Researcher: The target is a LexA repressor DNA-binding domain-containing protein from an unclassified Microbacterium.

Target sequence: MTARARNTDPSTSHEAAAVAESSVAASQRAVLDILHEALMPLTDEEIVGYLRGQFSPSRVRTARGELQAQGLVEYAGTVKPPGKRTSCRTWIAKADVA

Starting nanobody, numbered sequentially along the chain: QVQLVESGGGPVEAGGSLRLSCAASGRISITRILAWFRQAPGKEREFLSVLSLRFGMASIADSVKGRFTMSRDPAKITVYLQMNGLKPEDTAVYYCAAARKPGRFSLDSEEDYDDWGQGTQVTVSS

This is the structural model for those sequences.
Amino acid sequence: MTARARNTDPSTSHEAAAVAESSVAASQRAVLDILHEALMPLTDEEIVGYLRGQFSPSRVRTARGELQAQGLVEYAGTVKPPGKRTSCRTWIAKADVA
Amino acid sequence: QVQLVESGGGPVEAGGSLRLSCAASGRISITRILAWFRQAPGKEREFLSVLSLRFGMASIADSVKGRFTMSRDPAKITVYLQMNGLKPEDTAVYYCAAARKPGRFSLDSEEDYDDWGQGTQVTVSS
């Protein structure tokens, strides 16, 4: 989801919206890159961890969902992380190469 | 070509620890994956661990999980193998290997790797 600008302050609002859109695109690219280079399917928590501080956990999870909606990322089953009672969903990037 | 140099091997008493290093040089811009293997006398090379250089993502073979940890220095193209609780059966030559392409497939075979170091000897005494 891209950020929305208000017309009451168009130059500042347009710059903020442009920065937000750049951040959305950057976060989607980063998530897709980590999943393309992944050694195994990853949970959202693992993706957040590997991107260490580049984006908020919320932005990372949202970016993953956006990529899933675009057909670039898909669900790959669940795992039960060490010390967790319940399973977590894992994700993979769709392969660029068969 | 990528040159790989292992170091940090040597003699160690059972129960002890060692940290092996692998420094990469040459055409390292295309290297994506580094791995550790070992070869005990009279045995085939055994996969131990693999790490994605870009993201620091690591996977460890079940046989050494809990004792060995693979990591990287983010400032250098250097990876480490931390080996704890060493046993005489860990005696082997330890090799670093590099691959240019991260796989969505298993990277636990010698054939997955393009470049190899010369190895460093680890000898664990009783």
């Amino acid at each position: 989801m891209t950020a929305r600008a208000r017309n009451t302050d168009p130059s500042t609002s347009h710059e903020a919206a442009a920065v937000a859109e750049s951040s959305v695109a950057a976060s989607q690219r980063a998530v897709l890159d980590i999943l393309h280079e992944a050694l195994m399917p990853l949970t959202d928590e693992e993706i957040v961890g590997y991107l260490r501080g580049q984006f908020s956990p919320s932005r990372v999870r949202t970016a993953r969902g956006e990529l899933q909606a675009q057909g670039l990322v898909e669900y790959a089953g669940t795992v039960k992380p060490p010390g967790k009672r319940t399973s977590c969903r894992t994700w993979i990037a769709k392969a660029d190469v068969a | 070509q990528v040159q790989l140099v292992e170091s940090g091997g040597g003699p160690v008493e059972a129960g002890g620890s060692l940290r092996l290093s692998c420094a990469a040089s040459g055409r390292i811009s295309i290297t994506r994956i580094l791995a550790w293997f070992r070869q005990a006398p009279g045995k085939e090379r055994e996969f131990l661990s693999v790490l994605s250089l870009r993201f620091g993502m690591a996977s460890i073979a079940d046989s050494v999980k809990g004792r060995f940890t693979m990591s990287r220095d983010p400032a250098k193209i250097t990876v480490y193998l931390q080996m704890n609780g060493l046993k005489p059966e860990d005696t082997a030559v330890y090799y670093c290997a590099a691959a240019r392409k991260p796989g969505r497939f298993s990277l636990d075979s010698e054939e997955d790797y393009d470049d190899w170091g010369q190895g460093t000897q680890v000898t664990v005494s009783s």

Modeller: All structures and outcomes here are computed predictions, with no experiment to confirm them.

Researcher: How does the nanobody fare with R32Y, S106N and D112T?

Modeller: It underperforms the starting design in silico. Binder R32, in CDR1, only grazes target E37, while S106 and D112 in CDR3 have no steady partners. The variant has no reliable pose, and these sparse contacts do not explain why.

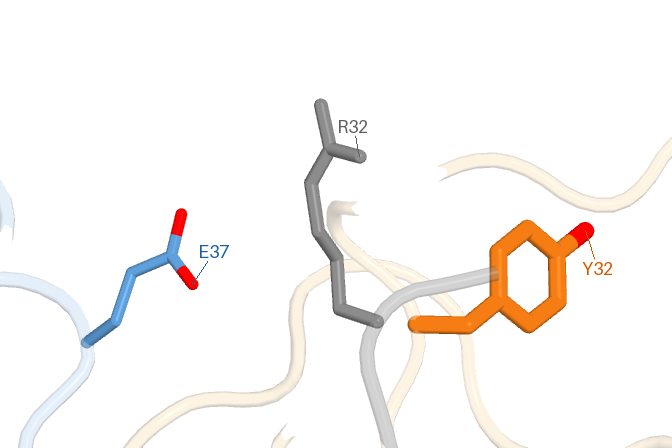
R32Y is overlaid on the earlier pose near target E37, with the old side chain gray, the new one orange and target residues blue. These views use one predicted model apiece and draw its polar contacts as dashes; the text follows the consensus of the predictions, so the two can differ.

Researcher: What about I30S, M57K and G103R?

Modeller: This variant also underperforms, and its position is uncertain. Of the original residues, only M57 in CDR2 steadily touches the target, at A38, L39, M40 and Y50. A charged lysine may suit that largely nonpolar patch poorly.

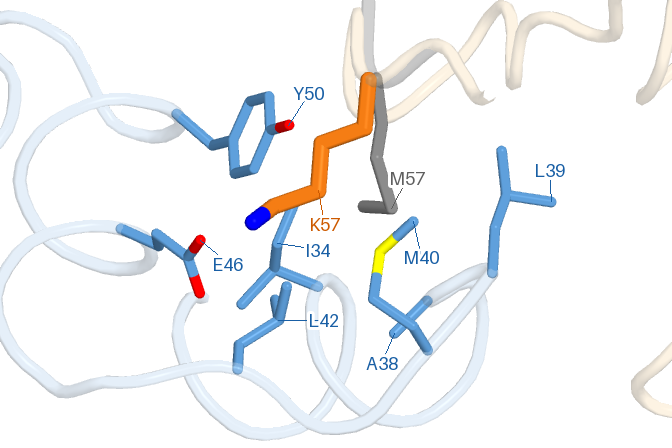
M57K is overlaid on the earlier pose beside target A38, L39, M40 and Y50.

Researcher: And I33T, L51I and G56A?

Modeller: The starting design outperforms them in silico. Binder I33 in CDR1 and L51 in CDR2 just brush target L39, and G56 has no steady contact. With no dependable pose for the variant, the cause stays unclear.

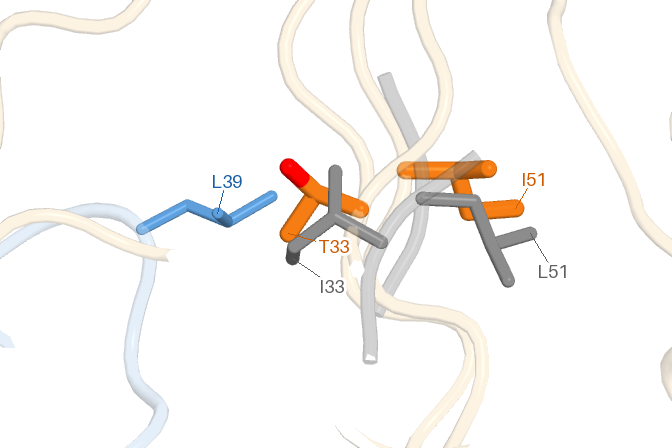
I33T and L51I appear with target L39.

Researcher: What happens with R32K, S52N and M57V?

Modeller: The combination underperforms and cannot be placed confidently. Binder R32 and S52 lightly touch target E37, with S52 also near L39. Valine is nonpolar but shorter than methionine, so it may fail to span the target patch from A38 to Y50.

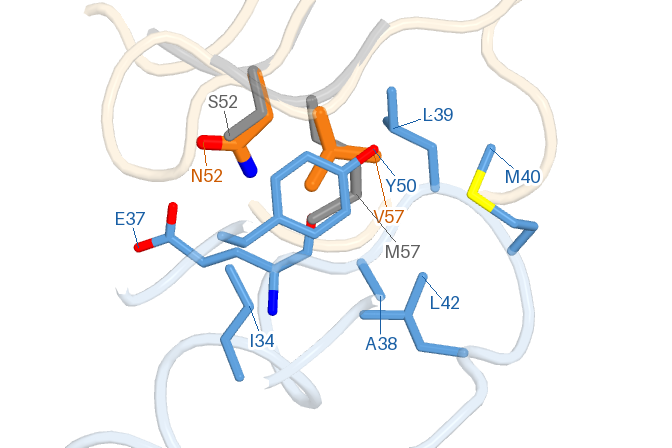
M57V and S52N are overlaid on the earlier pose near target E37, A38, L39 and Y50.

Researcher: How about L51Y, R54E and L107R?

Modeller: In silico, that underperforms the start. Binder R54 in CDR2 forms salt bridges with target D33 and E37, whereas L51 and L107 only skim target L39. Glutamate could repel the acidic pair, though no trustworthy pose shows this.

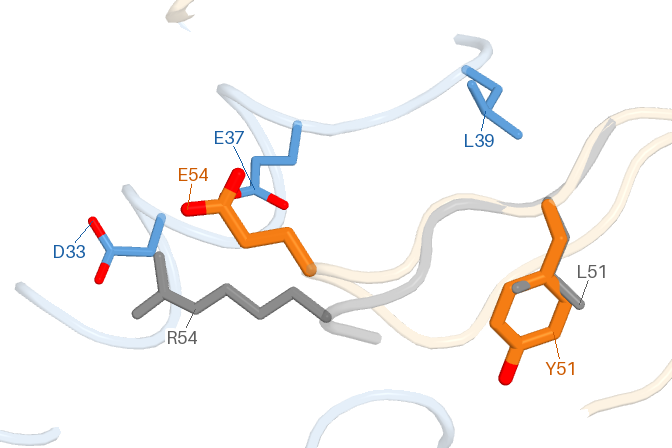
R54E and L51Y are overlaid on the earlier pose with target D33, E37 and L39.

Researcher: What do G56E and M57W do together?

Modeller: They underperform, leaving the pose unresolved. Tryptophan may be too bulky for methionine's place against target A38, L39, M40 and Y50. Alternatively, replacing G56, which has no steady contact, may restrict CDR2 and bring negative charge near an acidic surface.

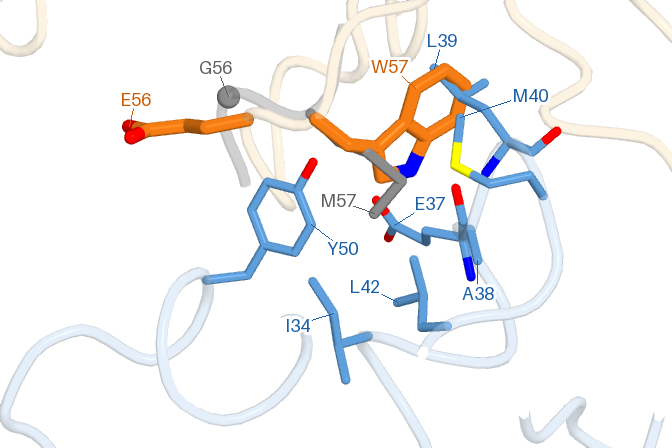
M57W and G56E are overlaid on the earlier pose near target E37, L39, M40 and Y50.

Researcher: And R32Y, R54L and A58E?

Modeller: This set underperforms in silico, without a settled pose. Leucine cannot reproduce the salt bridges from binder R54 to target D33 and E37. That is a plausible cost, since binder R32 only grazes the target, as does A58 near target L39 and M40.

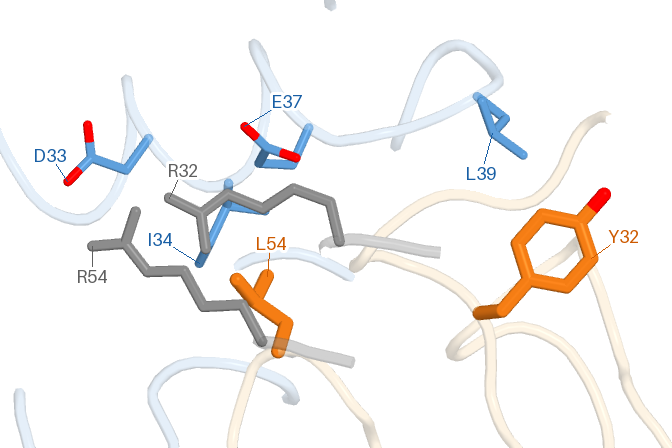
R54L and R32Y appear with target D33, I34, E37 and L39.

Researcher: What about I33V, L51S and R54E?

Modeller: The start outperforms this variant too. Binder positions 33 and 51 have little contact with target L39 to lose, so the charge reversal facing target D33 and E37 is again suspect. No reliable pose confirms it.

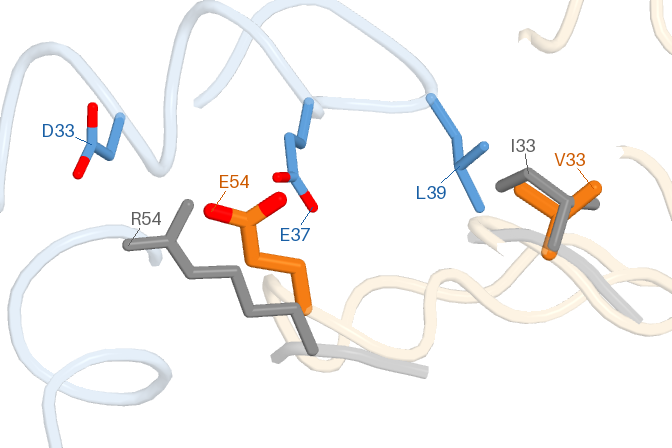
R54E and I33V are overlaid on the earlier pose beside target D33, E37 and L39.

Researcher: How do S52G, A58S and P102N fare?

Modeller: They outperform the start in silico, giving the best design so far. In CDR3, P102 rested against target E37; N102 instead lies against target D96 and hydrogen-bonds to its backbone. Binder positions 52 and 58 remain marginal contacts. The pose shifts, bringing binder R32 against target H36 and letting the backbones of R54 and F55 hydrogen-bond to target E37. Removing a rigid proline or making room with glycine might allow this, but the effects cannot be separated.

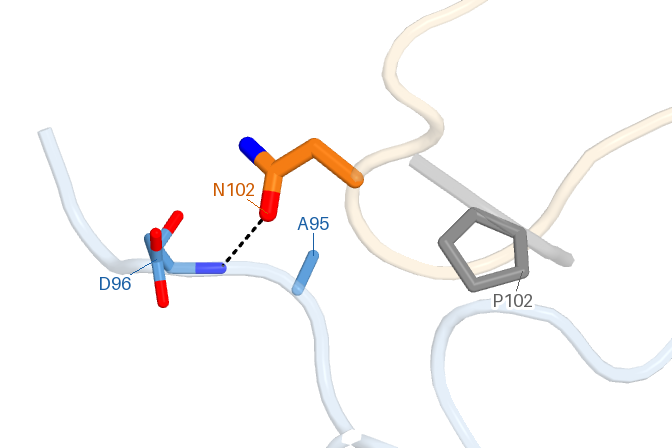
P102N appears near target A95 and D96, with the old binder overlaid on the new pose.

Researcher: Keeping those, what if I33R and L107V are added?

Modeller: The result outperforms the best design so far, and both replacements carry forward. Where I33 hardly reached target E37, R33 lies against it and hydrogen-bonds to the backbone of H36, E37 and A38. A target helix ends here, and its exposed carbonyls probably suit arginine's long, positive side chain. Binder V107 settles against target L39, which leucine only brushed. Binder V50 and M57 lose their packing with L39, while F105 gains contact with target A38 and L39, and the M57 backbone bonds to E37.

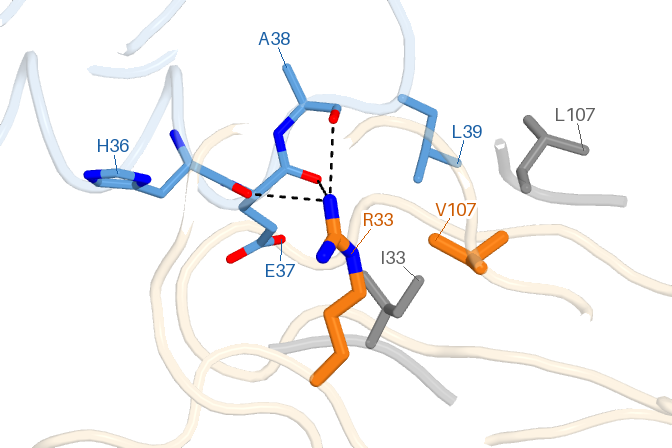
I33R and L107V appear with target H36, E37, A38 and L39.

Researcher: From there, what about G56R, S58Q and G103S?

Modeller: That underperforms by a wide margin, with no dependable pose. The backbone of binder G56 now hydrogen-bonds to target E37, and arginine could disturb the loop shape this requires. Binder S58 and G103 only graze target L39 and H36, respectively, though their replacements may also contribute.

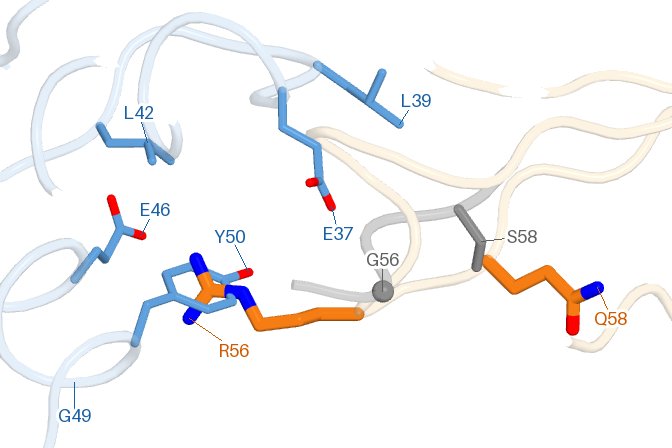
G56R and S58Q are overlaid on the earlier pose near target E37, L39 and Y50.

Researcher: And R32H, G52N and F105Y?

Modeller: They heavily underperform in silico. Binder F105, in CDR3, nestles among target A38, L39, M40, P41 and I92; tyrosine keeps only M40 and I92, perhaps because its hydroxyl fits this nonpolar patch badly. Binder H32 loses the contact with target H36, while N52 gains packing with L39 and a bond to the E37 backbone. The pose shifts: binder R54 gains a salt bridge to target E37 but loses its backbone bond there, and R33 loses its hold on E37. The new contacts apparently do not compensate.

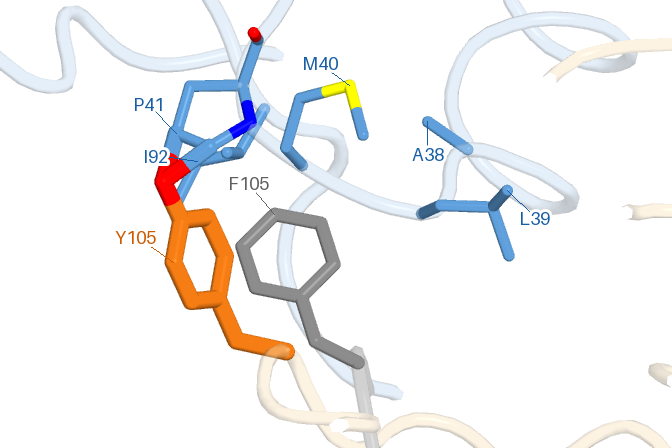
F105Y appears with target A38, L39, M40, P41 and I92.

Researcher: What comes of M57H, N102K and G103E?

Modeller: The best design so far greatly outperforms this variant, whose placement is uncertain. Binder M57 lies against target I34, E37, A38 and Y50, where a more polar, less flexible histidine may fit poorly. The other replacements could disturb binder N102 against target D96 and G103 beside target H36.

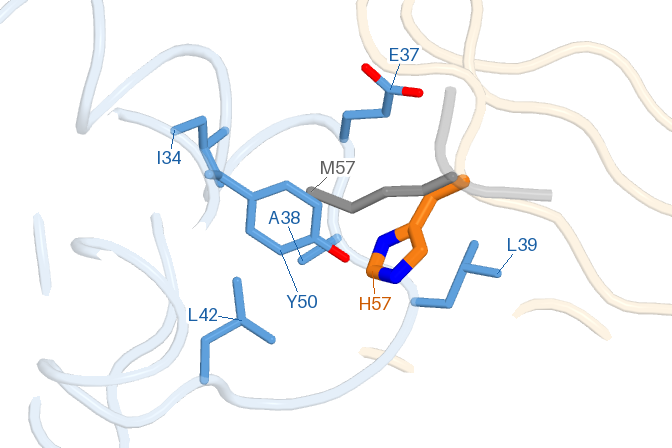
M57H appears with target I34, E37, A38 and Y50.

Researcher: How about R32Y, K101T and D108Y?

Modeller: This variant outperforms by a large margin in silico and becomes the best design so far. In CDR3, K101 had no steady contact, whereas the compact T101 fits against target H36 and E37. Binder N102 also gains a backbone-to-backbone hydrogen bond with H36. Binder Y32 gives up the contact with H36, Y108 has no steady partner, just as D108 had none, and R33 loses its packing with target E37 and its bond to A38. Threonine may let CDR3 sit closer to the helix, but no variant isolates it.

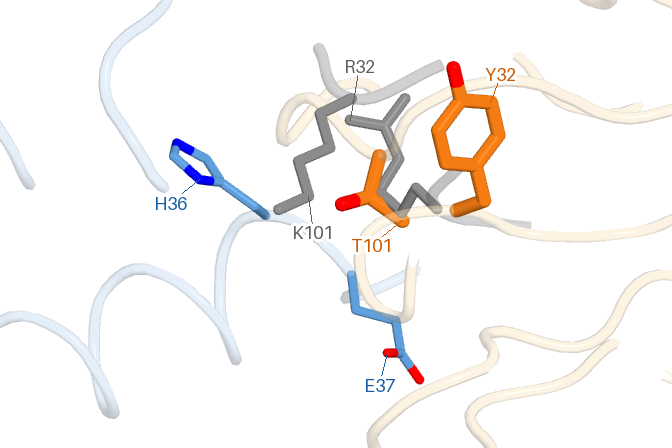
K101T and R32Y appear near target H36 and E37, with the old binder overlaid on the new pose.

Researcher: On that background, what do R33I, G52R and F105R do?

Modeller: They underperform severely, and no credible pose emerges. Isoleucine cannot make the hydrogen bond from binder R33 to the target E37 backbone. Arginine at 52 could crowd a spot where glycine just touches E37, and at 105 it would bring charge to phenylalanine's nonpolar patch.

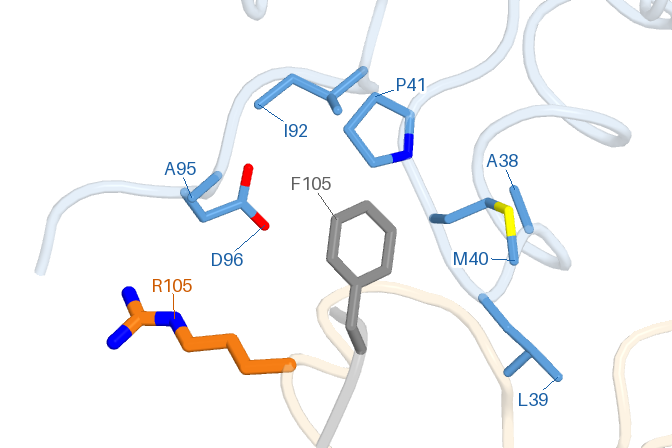
F105R is overlaid on the earlier pose among target A38, L39, M40, P41 and I92.

Researcher: And L53D with T101S?

Modeller: The pair strongly underperforms in silico and has no reliable placement. Binder L53 in CDR2 skims target E37, which might repel an aspartate. Serine lacks the methyl group that may help T101 fit against target H36 and E37. Either replacement could be responsible.

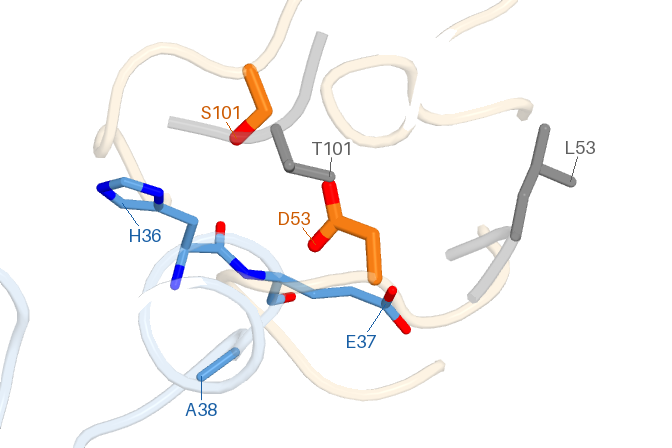
L53D and T101S are overlaid on the earlier pose near target H36, E37 and A38.

Researcher: Which design is best overall?

Modeller: The one carrying R32Y, I33R, S52G, A58S, K101T, P102N, L107V and D108Y. It far outperforms the start in silico, with a confidently predicted interface.

Final sequence: QVQLVESGGGPVEAGGSLRLSCAASGRISITYRLAWFRQAPGKEREFLSVLGLRFGMSSIADSVKGRFTMSRDPAKITVYLQMNGLKPEDTAVYYCAAARTNGRFSVYSEEDYDDWGQGTQVTVSS

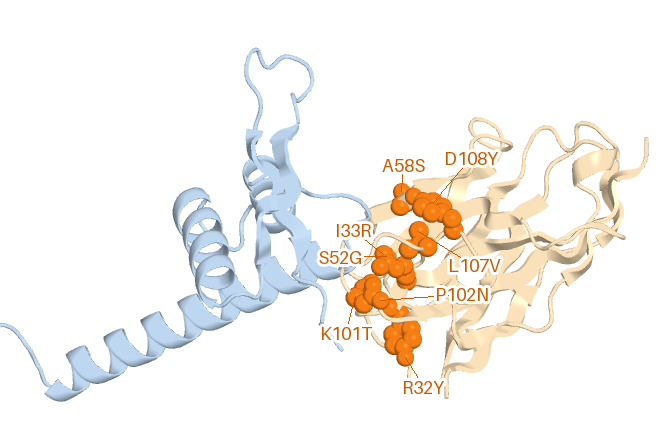
The final complex shows the target in pale blue and the binder in pale orange, with side chains that differ from the start as orange spheres.

Researcher: What does this target want from a binder?

Modeller: The predictions favor hydrogen bonds around the helix end at target H36 and E37, flanked by nonpolar packing. Binder R33 reaches the E37 backbone, the backbone of CDR2 residues 54 to 57 bonds to E37, and R54 pairs with target D33. In CDR3, a compact threonine at 101 sits against the helix, while the backbones of N102 and G103 bond to target H36.

For packing, they favor an aromatic F55 and a flexible M57 against target I34 and Y50, F105 against target A38 to P41 and I92, and a small nonpolar V107 against target L39.

They disfavor losing the positive charge at binder 54, exchanging M57, adding polarity at 105, putting acidic residues in CDR2, and enlarging the glycines at 52, 56 and 103. Because the replacements come in groups, each single-position preference remains an inference.